A helical minibinder against a LemA family protein

The starting design is a 65-residue minibinder that lays two helices against a LemA family protein from Comamonadaceae.

Target (possibly one domain of the protein): MRSRSLVLLLLVLLSGCGYRDFQQLDAERQAAWAALTPLYQQRTALLTNLLTASRPLPGIDPAQLVRLAEARVQAIALPATPALPEDAALLQRHTAAQAALGAALAPVLQAARRAPGLQPLSGQFDGLENRITVARKRYELATQRYNSLVDSFPSSLTARVLGLGPRPILGDPQP

Starting design: RLLEILKRRKSAILIIIEQRFQRKAKKIVEEAAKSGGSSEEVEEAIEKLEKLVKELQDQKRIIEK

Backbone model:
Amino acid sequence: MRSRSLVLLLLVLLSGCGYRDFQQLDAERQAAWAALTPLYQQRTALLTNLLTASRPLPGIDPAQLVRLAEARVQAIALPATPALPEDAALLQRHTAAQAALGAALAPVLQAARRAPGLQPLSGQFDGLENRITVARKRYELATQRYNSLVDSFPSSLTARVLGLGPRPILGDPQP
Amino acid sequence: RLLEILKRRKSAILIIIEQRFQRKAKKIVEEAAKSGGSSEEVEEAIEKLEKLVKELQDQKRIIEK
């Protein structure tokens, strides 16, 4: 039995190489969330323009505008604060609210693309949706990397000693 | 630290506000649907929902300072 080899391995892990990786990946996760926050705010702010401009158009279903206006309320009610991704339940509800907003937005944007006066506005939403998609993926990747260290030997021993647990993922959107 | 306790209180307040405003928004939509969804009722519903957004933003500003 080579208990001295195990002790030396644990000492190498505890000498800090694993701790710095956890700290860096958690910082990357928080930075990705900070980048995502203003994009969600821009989307909900830009909806005022879309709702106003879409009302007189004959190609847009009025019920879809009501659903979009409601989804905007739901999304704003749970703001993207710096602390929100530390609470799994709040993060899941926030993700679901933002996904429901995106789902309500899609048919209105589809109709807006057919309206000549709304093409610049629908283009702004397209660019914003692409940026949201990229920022969400950046958050997911950083969180997955962090959680892999929490769950994978040998860094899992460092996580247990330091009391570090997995960080909440964005989760599946639910209507 | 005190920071952890303050973060938990802020989260609880945000949940209460979220649930209240979700119920208000859902009620506005249900009232418009029960009335048959005429264009006048749709416009009124959207106006109420936009007022609700303003009220929500005002309450959030108070909490966040």

All structures here are computed, and each change in binding reflects how a model rates the predicted interface, with nothing measured.

On the binder's first helix, I15 touches target L90, E18 pairs with target R93, Q22 hydrogen-bonds to target Q74, and A25 and V29 lie against target V73, V66 and E70. The second helix lines up V42, I46, L49, V53 and L56 along the target surface from P62 to A77. Flanking that row, binder E43 pairs with target R55, and binder K60 reaches the backbone of target I76. Each step mutates the current lead, initially this design.

Step 1. Four mutations come together: E to L at position 18, A to I at 25, V to W at 53 and E to M at 64. The variant is expected to be a much weaker binder, and the model cannot place it reliably. Leucine cannot pair with target R93, and the larger side chains at 25 and 53 may crowd target V73, but these effects cannot be separated.

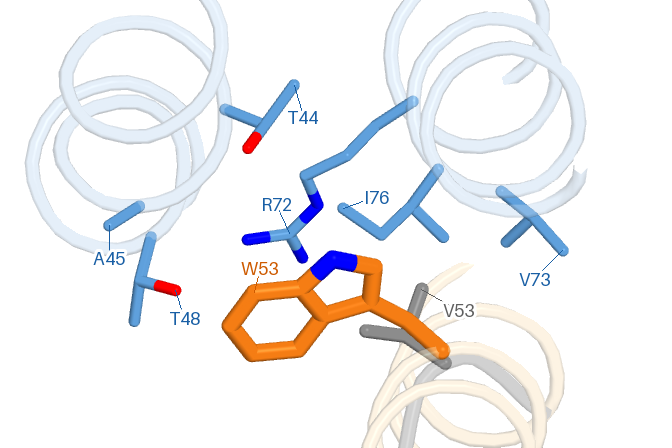
V to W at position 53 near target R72, V73 and I76, with the old side chain gray, the new one orange and target residues blue. Dashes in these pictures mark polar contacts in a single prediction; only those that persist from model to model count as bonds in the text.

Step 2. With I to K at position 46 alone, predicted binding falls sharply and no dependable pose emerges. The isoleucine rests against target R55, L65 and V66. Lysine probably suffers twice, bringing charge into a greasy patch and placing it beside an arginine.

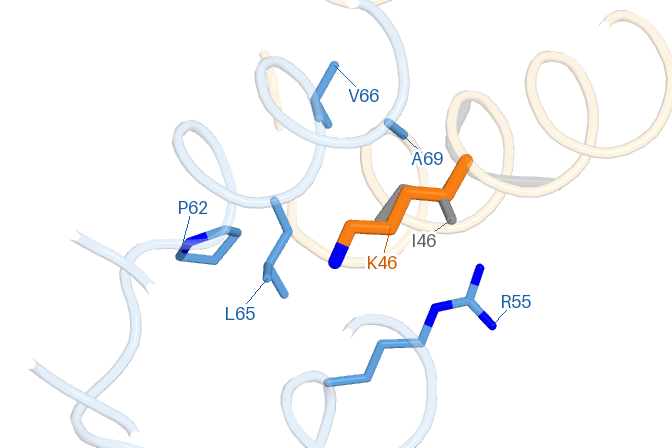
I to K at position 46, laid onto the earlier design's pose, with target R55, L65 and V66.

Step 3. Changing K to Q at position 60 is expected to give a much stronger binder, which becomes the current lead. Both side chains hydrogen-bond to the backbone of target I76 and touch P79, while binder Q22 loses its hydrogen bond to target Q74. These contacts do not explain the gain, though a neutral amide may be easier to bury here than a charge.

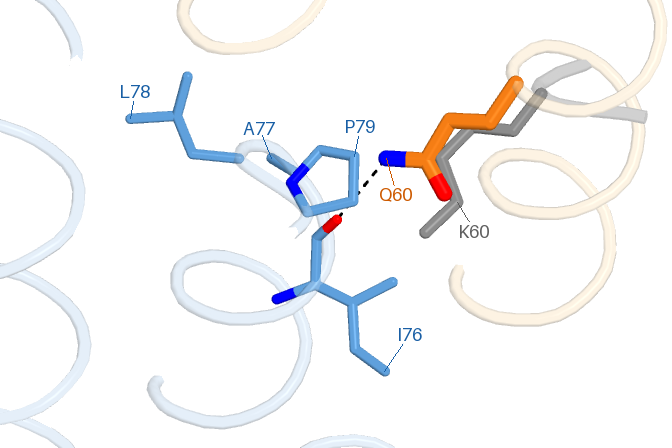
K to Q at position 60, beside target I76 and P79.

Step 4. Pairing E to Q at position 50 with V to Y at 53 leaves expected binding about the same, so the lead stands. Q50 settles against target L51, and the tyrosine keeps target I76 while trading V73 for R72. Position 53 seems to have room for a ring.

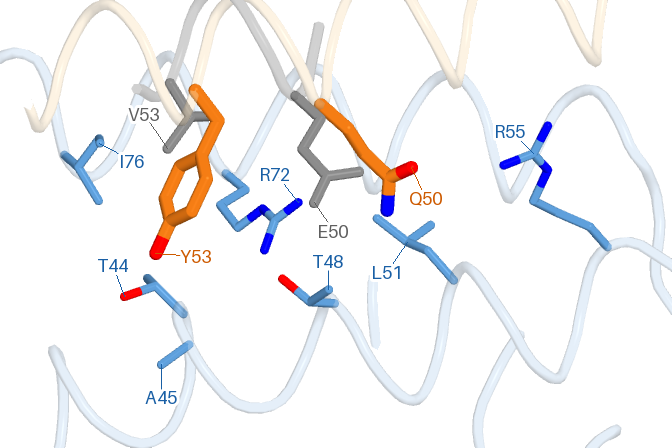
V to Y at position 53 and E to Q at 50, with target L51, R72 and I76.

Step 5. K to R at position 26 and V to N at 42 make little predicted difference and are not kept. Either basic residue only grazes target E70. Asparagine covers target P62 and V66 as valine does, suggesting that this spot tolerates some polarity.

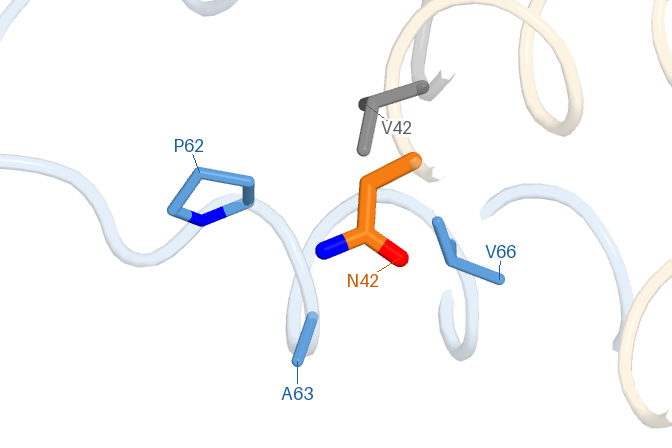
V to N at position 42, beside target P62, A63 and V66.

Step 6. The mutations are E to F at position 18, K to G at 26, L to R at 49 and L to K at 52. A far weaker binder is expected, with no trustworthy placement. Arginine replaces a leucine lying against target A69, E70 and V73, where charge could be costly. Glycine may also loosen the first helix, and the salt bridge to target R93 is forfeited.

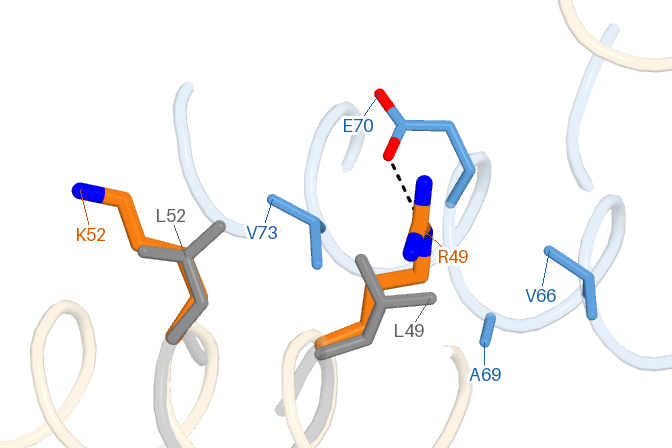
L to R at position 49 and L to K at 52, with target V66, A69, E70 and V73.

Step 7. Combining I to V at position 15, Q to E at 19, I to E at 46 and E to M at 47 weakens predicted binding greatly. V15 still meets target L90, E19 remains marginal and M47 finds no lasting partner. E46 pairs with target R55 but gives up L65 and V66, so a salt bridge may be poor payment for hydrophobic packing here.

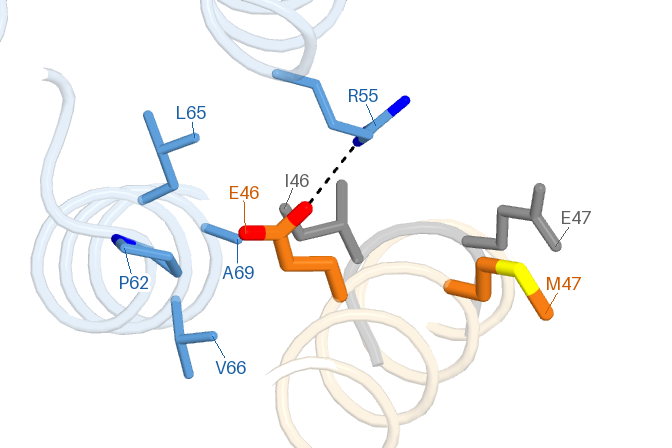
I to E at position 46 and E to M at 47, with target R55, L65 and V66.

Step 8. On its own, L to Y at position 56 is expected to make a much weaker binder, and the pose becomes uncertain. Leucine fits against target I76 and A77, in a space that may be too tight for a rigid ring and its hydroxyl.

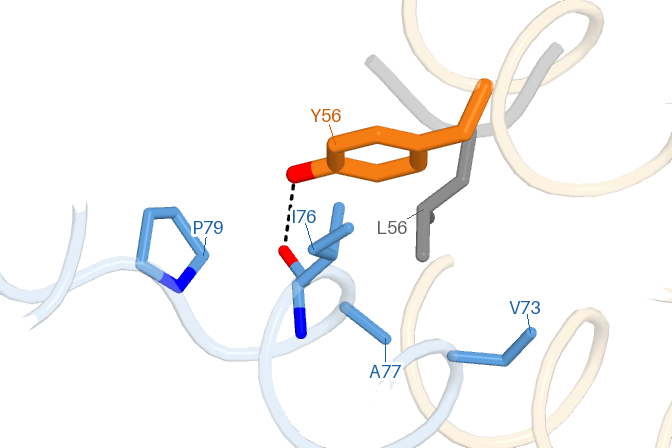
L to Y at position 56, near target I76 and A77.

Step 9. I to Q at position 46 comes with Q to I at 60, and the expectation is a weaker binder. Q46 only skims target L51, R55 and L65. I60 touches target I76 and P79, but its side chain cannot hydrogen-bond. Either loss could be responsible, and binder E50's new links to target T48 and R72 do not make up the difference.

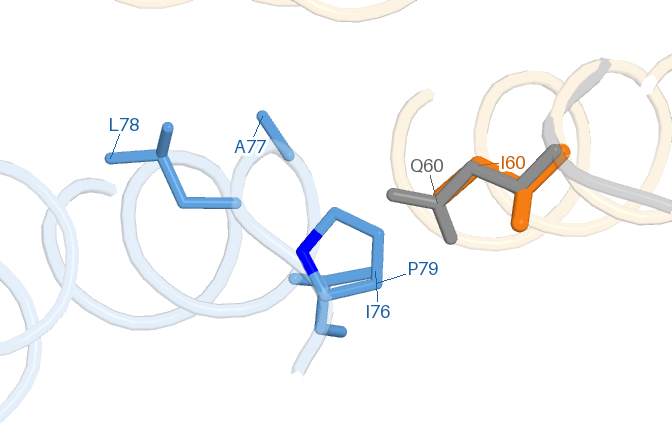
Q to I at position 60, beside target I76 and P79.

Step 10. Together, F to V at position 21, Q to E at 22, E to D at 43 and E to R at 47 leave predicted binding roughly level, and the lead is unchanged. D43 pairs with target R55, but R47 puts a like charge beside it. V21 gains target A77, while E22 loosens from target Q74. Gains and losses may simply cancel.

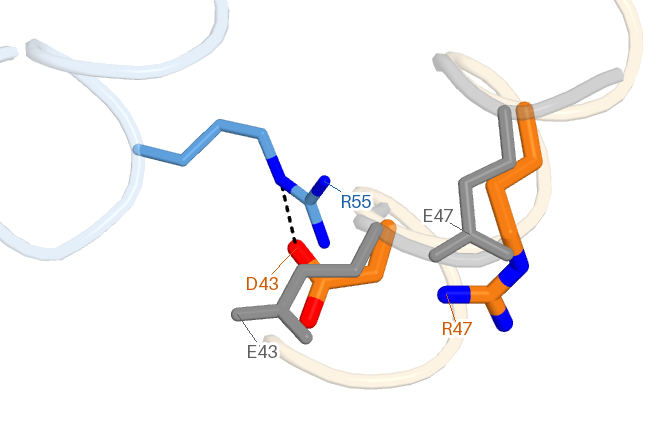
E to D at position 43 and E to R at 47, with target R55.

Step 11. S to E at position 11, S to K at 39, V to L at 42 and Q to E at 57 yield what is expected to be a stronger binder, and all four enter the lead. The longer L42 adds target A63 to P62 and V66, and binder Q22 regains its hydrogen bond to target Q74. The other new residues only brush the target, making L42 a plausible but unisolated contributor.

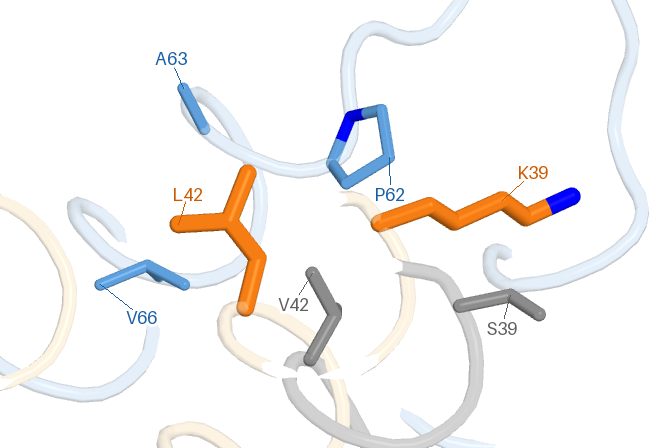
V to L at position 42 and S to K at 39, with target P62, A63 and V66.

Step 12. After K to F at position 39 and L to M at 56, the variant is expected to bind far more weakly. F39 leans on target P62, and M56 reaches target V73 as well as I76 and A77. The added contacts do not account for the drop, although position 56 may need leucine's particular shape.

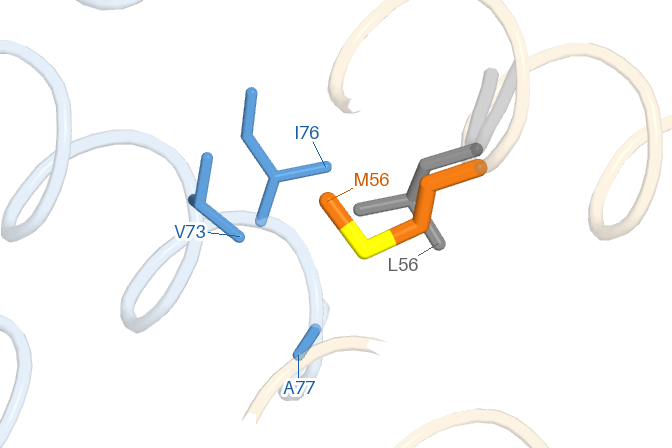
L to M at position 56, with target V73, I76 and A77.

Step 13. Shortening I to V at position 46 leaves expected affinity essentially unchanged, and isoleucine stays. Valine holds the same target residues, L65 and V66. Set beside the lysine, glutamate and glutamine variants, this suggests that hydrophobic character matters more here than exact size.

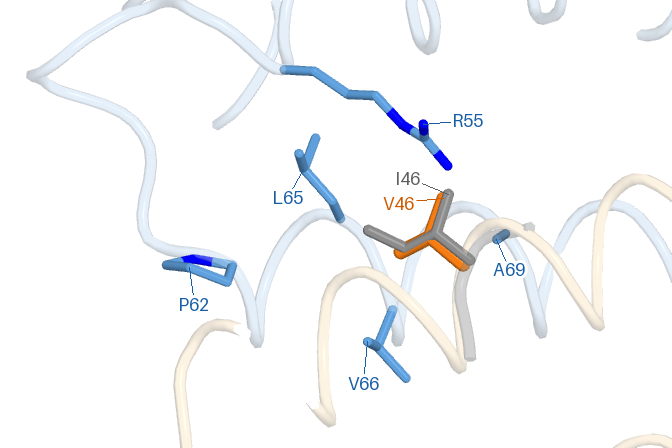
I to V at position 46, beside target L65 and V66.

Step 14. E to S at position 50 is expected to bind about as well as the lead and is not adopted. The glutamate only grazes target L51 in this model, and serine falls out of reach, so there is apparently little to lose.

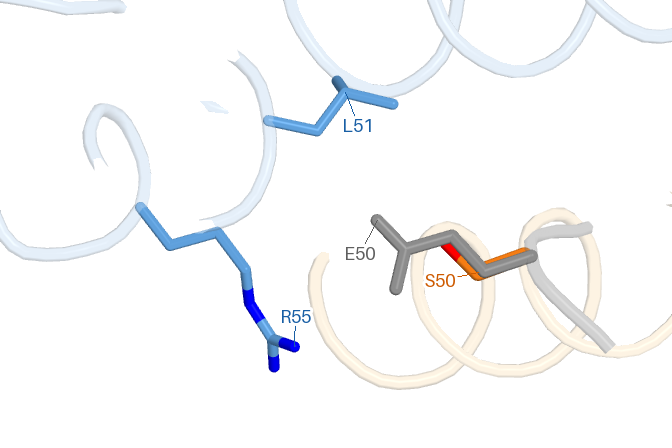
E to S at position 50, near target L51 and R55.

Step 15. A stronger binder is expected from V to A at position 53 with I to E at 62, and this becomes the current lead. Alanine draws back from target R72, V73 and I76, and neither residue at binder position 62 engages the target. The contacts offer no clear reason, though less bulk at 53 might ease the fit, or an exposed glutamate might suit the helix.

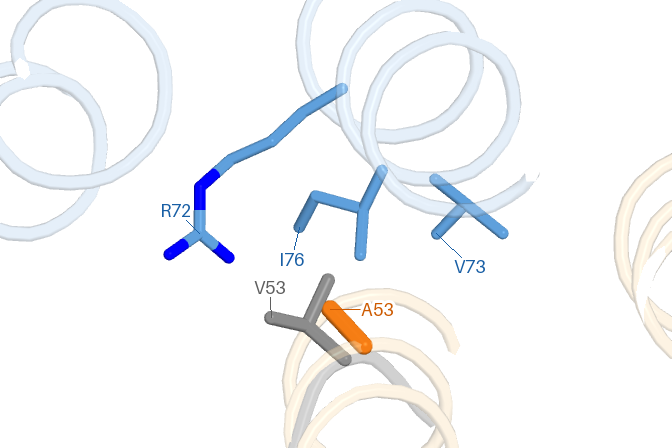
V to A at position 53, with target R72, V73 and I76.

Step 16. Q to F at position 22, E to K at 43, L to I at 49 and E to G at 50 bring a steep fall in predicted binding, with no settled pose. The new side chains cannot keep Q22's hydrogen bond to target Q74 or the salt bridge E50 now makes with target R72. Lysine also sits near target R55, and glycine may destabilize the helix, so the cause stays open.

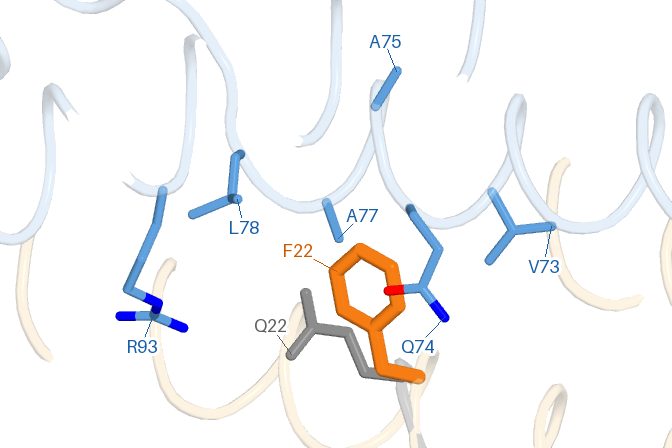
Q to F at position 22, laid onto the earlier design's pose, with target V73, Q74 and A77.

Step 17. With E to R at position 18 and E to L at 50, the design is expected to be a stronger binder and takes over as lead. R18 lies along target A77 and P79, L50 rests on target L51, and binder A45 meets target V66. The salt bridges to target R93 and R72 disappear, as does Q60's hydrogen bond to the target backbone. Nonpolar packing may be worth more here than those polar links.

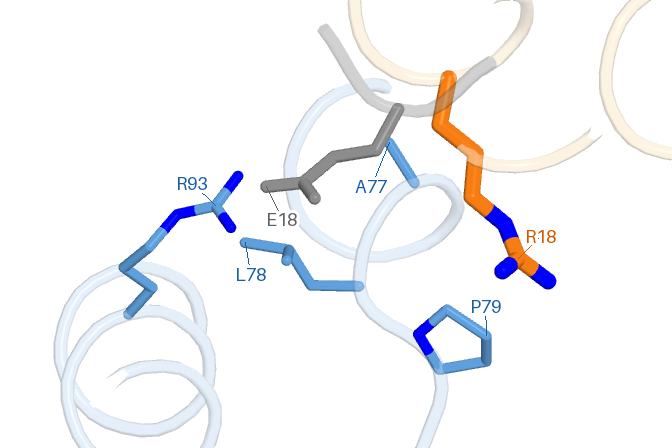
E to R at position 18, with target A77, L78, P79 and R93.

Step 18. The set of K to R at position 26, L to N at 42, L to V at 56 and Q to K at 59 is expected to make a weaker binder. N42 lets go of target A63, and V56 meets target I76 and A77 with a shorter side chain, while 26 and 59 stay peripheral. Thinner packing is a plausible cause, despite added hydrogen bonds from binder R18 and Q60 to the target backbone.

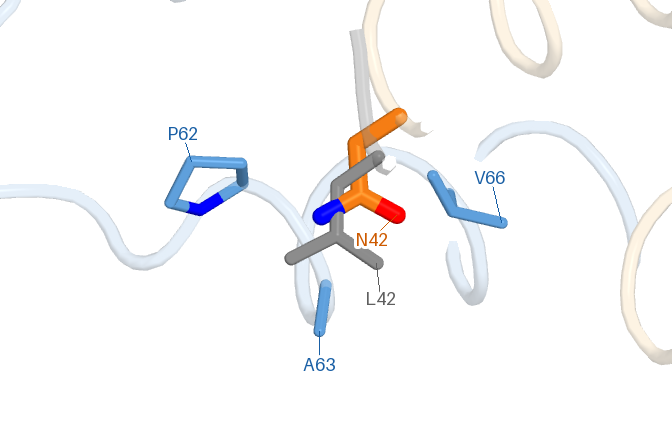
L to N at position 42, beside target P62, A63 and V66.

Step 19. A to P at position 25 and A to T at 53 lower predicted affinity sharply. Threonine, like alanine, makes only glancing contact. Proline touches target E70 and V73 but probably distorts the first helix, which would fit binder R18 sliding from target A77 and P79 to L78, and Q22 losing its hydrogen bond to target Q74.

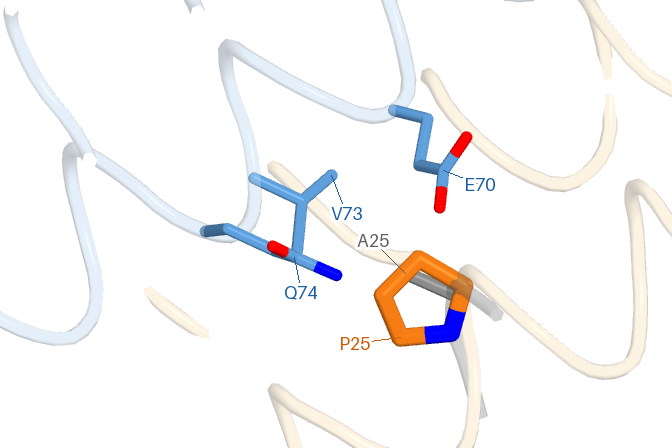
A to P at position 25, with target E70, V73 and Q74.

The best design is the lead from step 17, which carries the mutations of steps 3, 11, 15 and 17. Its interface is modelled with confidence, and it is expected to be a much stronger binder than the start.

Final design: RLLEILKRRKEAILIIIRQRFQRKAKKIVEEAAKSGGSKEELEEAIEKLLKLAKELEDQQREIEK

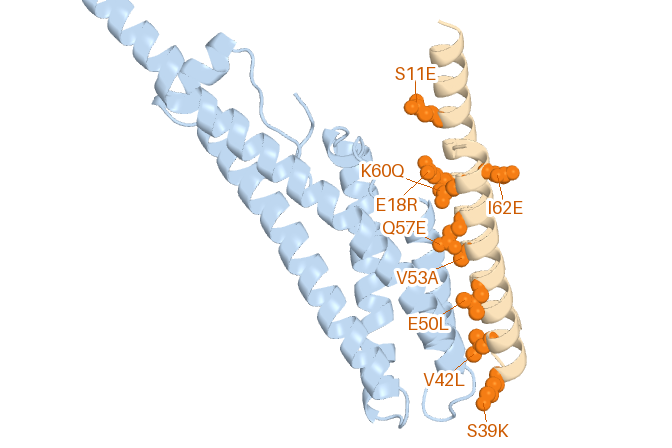
The final complex, with the target pale blue, the binder pale orange and side chains that differ from the start as orange spheres.

For this target, the predictions favor a row of aliphatic side chains on the binder's second helix. The clearest preferences are isoleucine or valine at 46, against target L65 and V66, and leucine at 56, against target I76 and A77. Leucines at 42, 49 and 50 extend that surface, though none is tested alone, and alanine suffices at 53. Glutamine is favored over lysine at 60, even though it ends without a steady contact.

On the first helix, the favored design sets R18 against target A77 and P79, Q22 against Q74, A25 against V73 and V29 against V66. Its glutamates at 43 and 47 pair with target R55, but salt bridges elsewhere appear expendable. The predictions argue against charged or polar residues at 46, replacing the leucine at 56 and, less directly, charge at 49 or proline and glycine within the helices.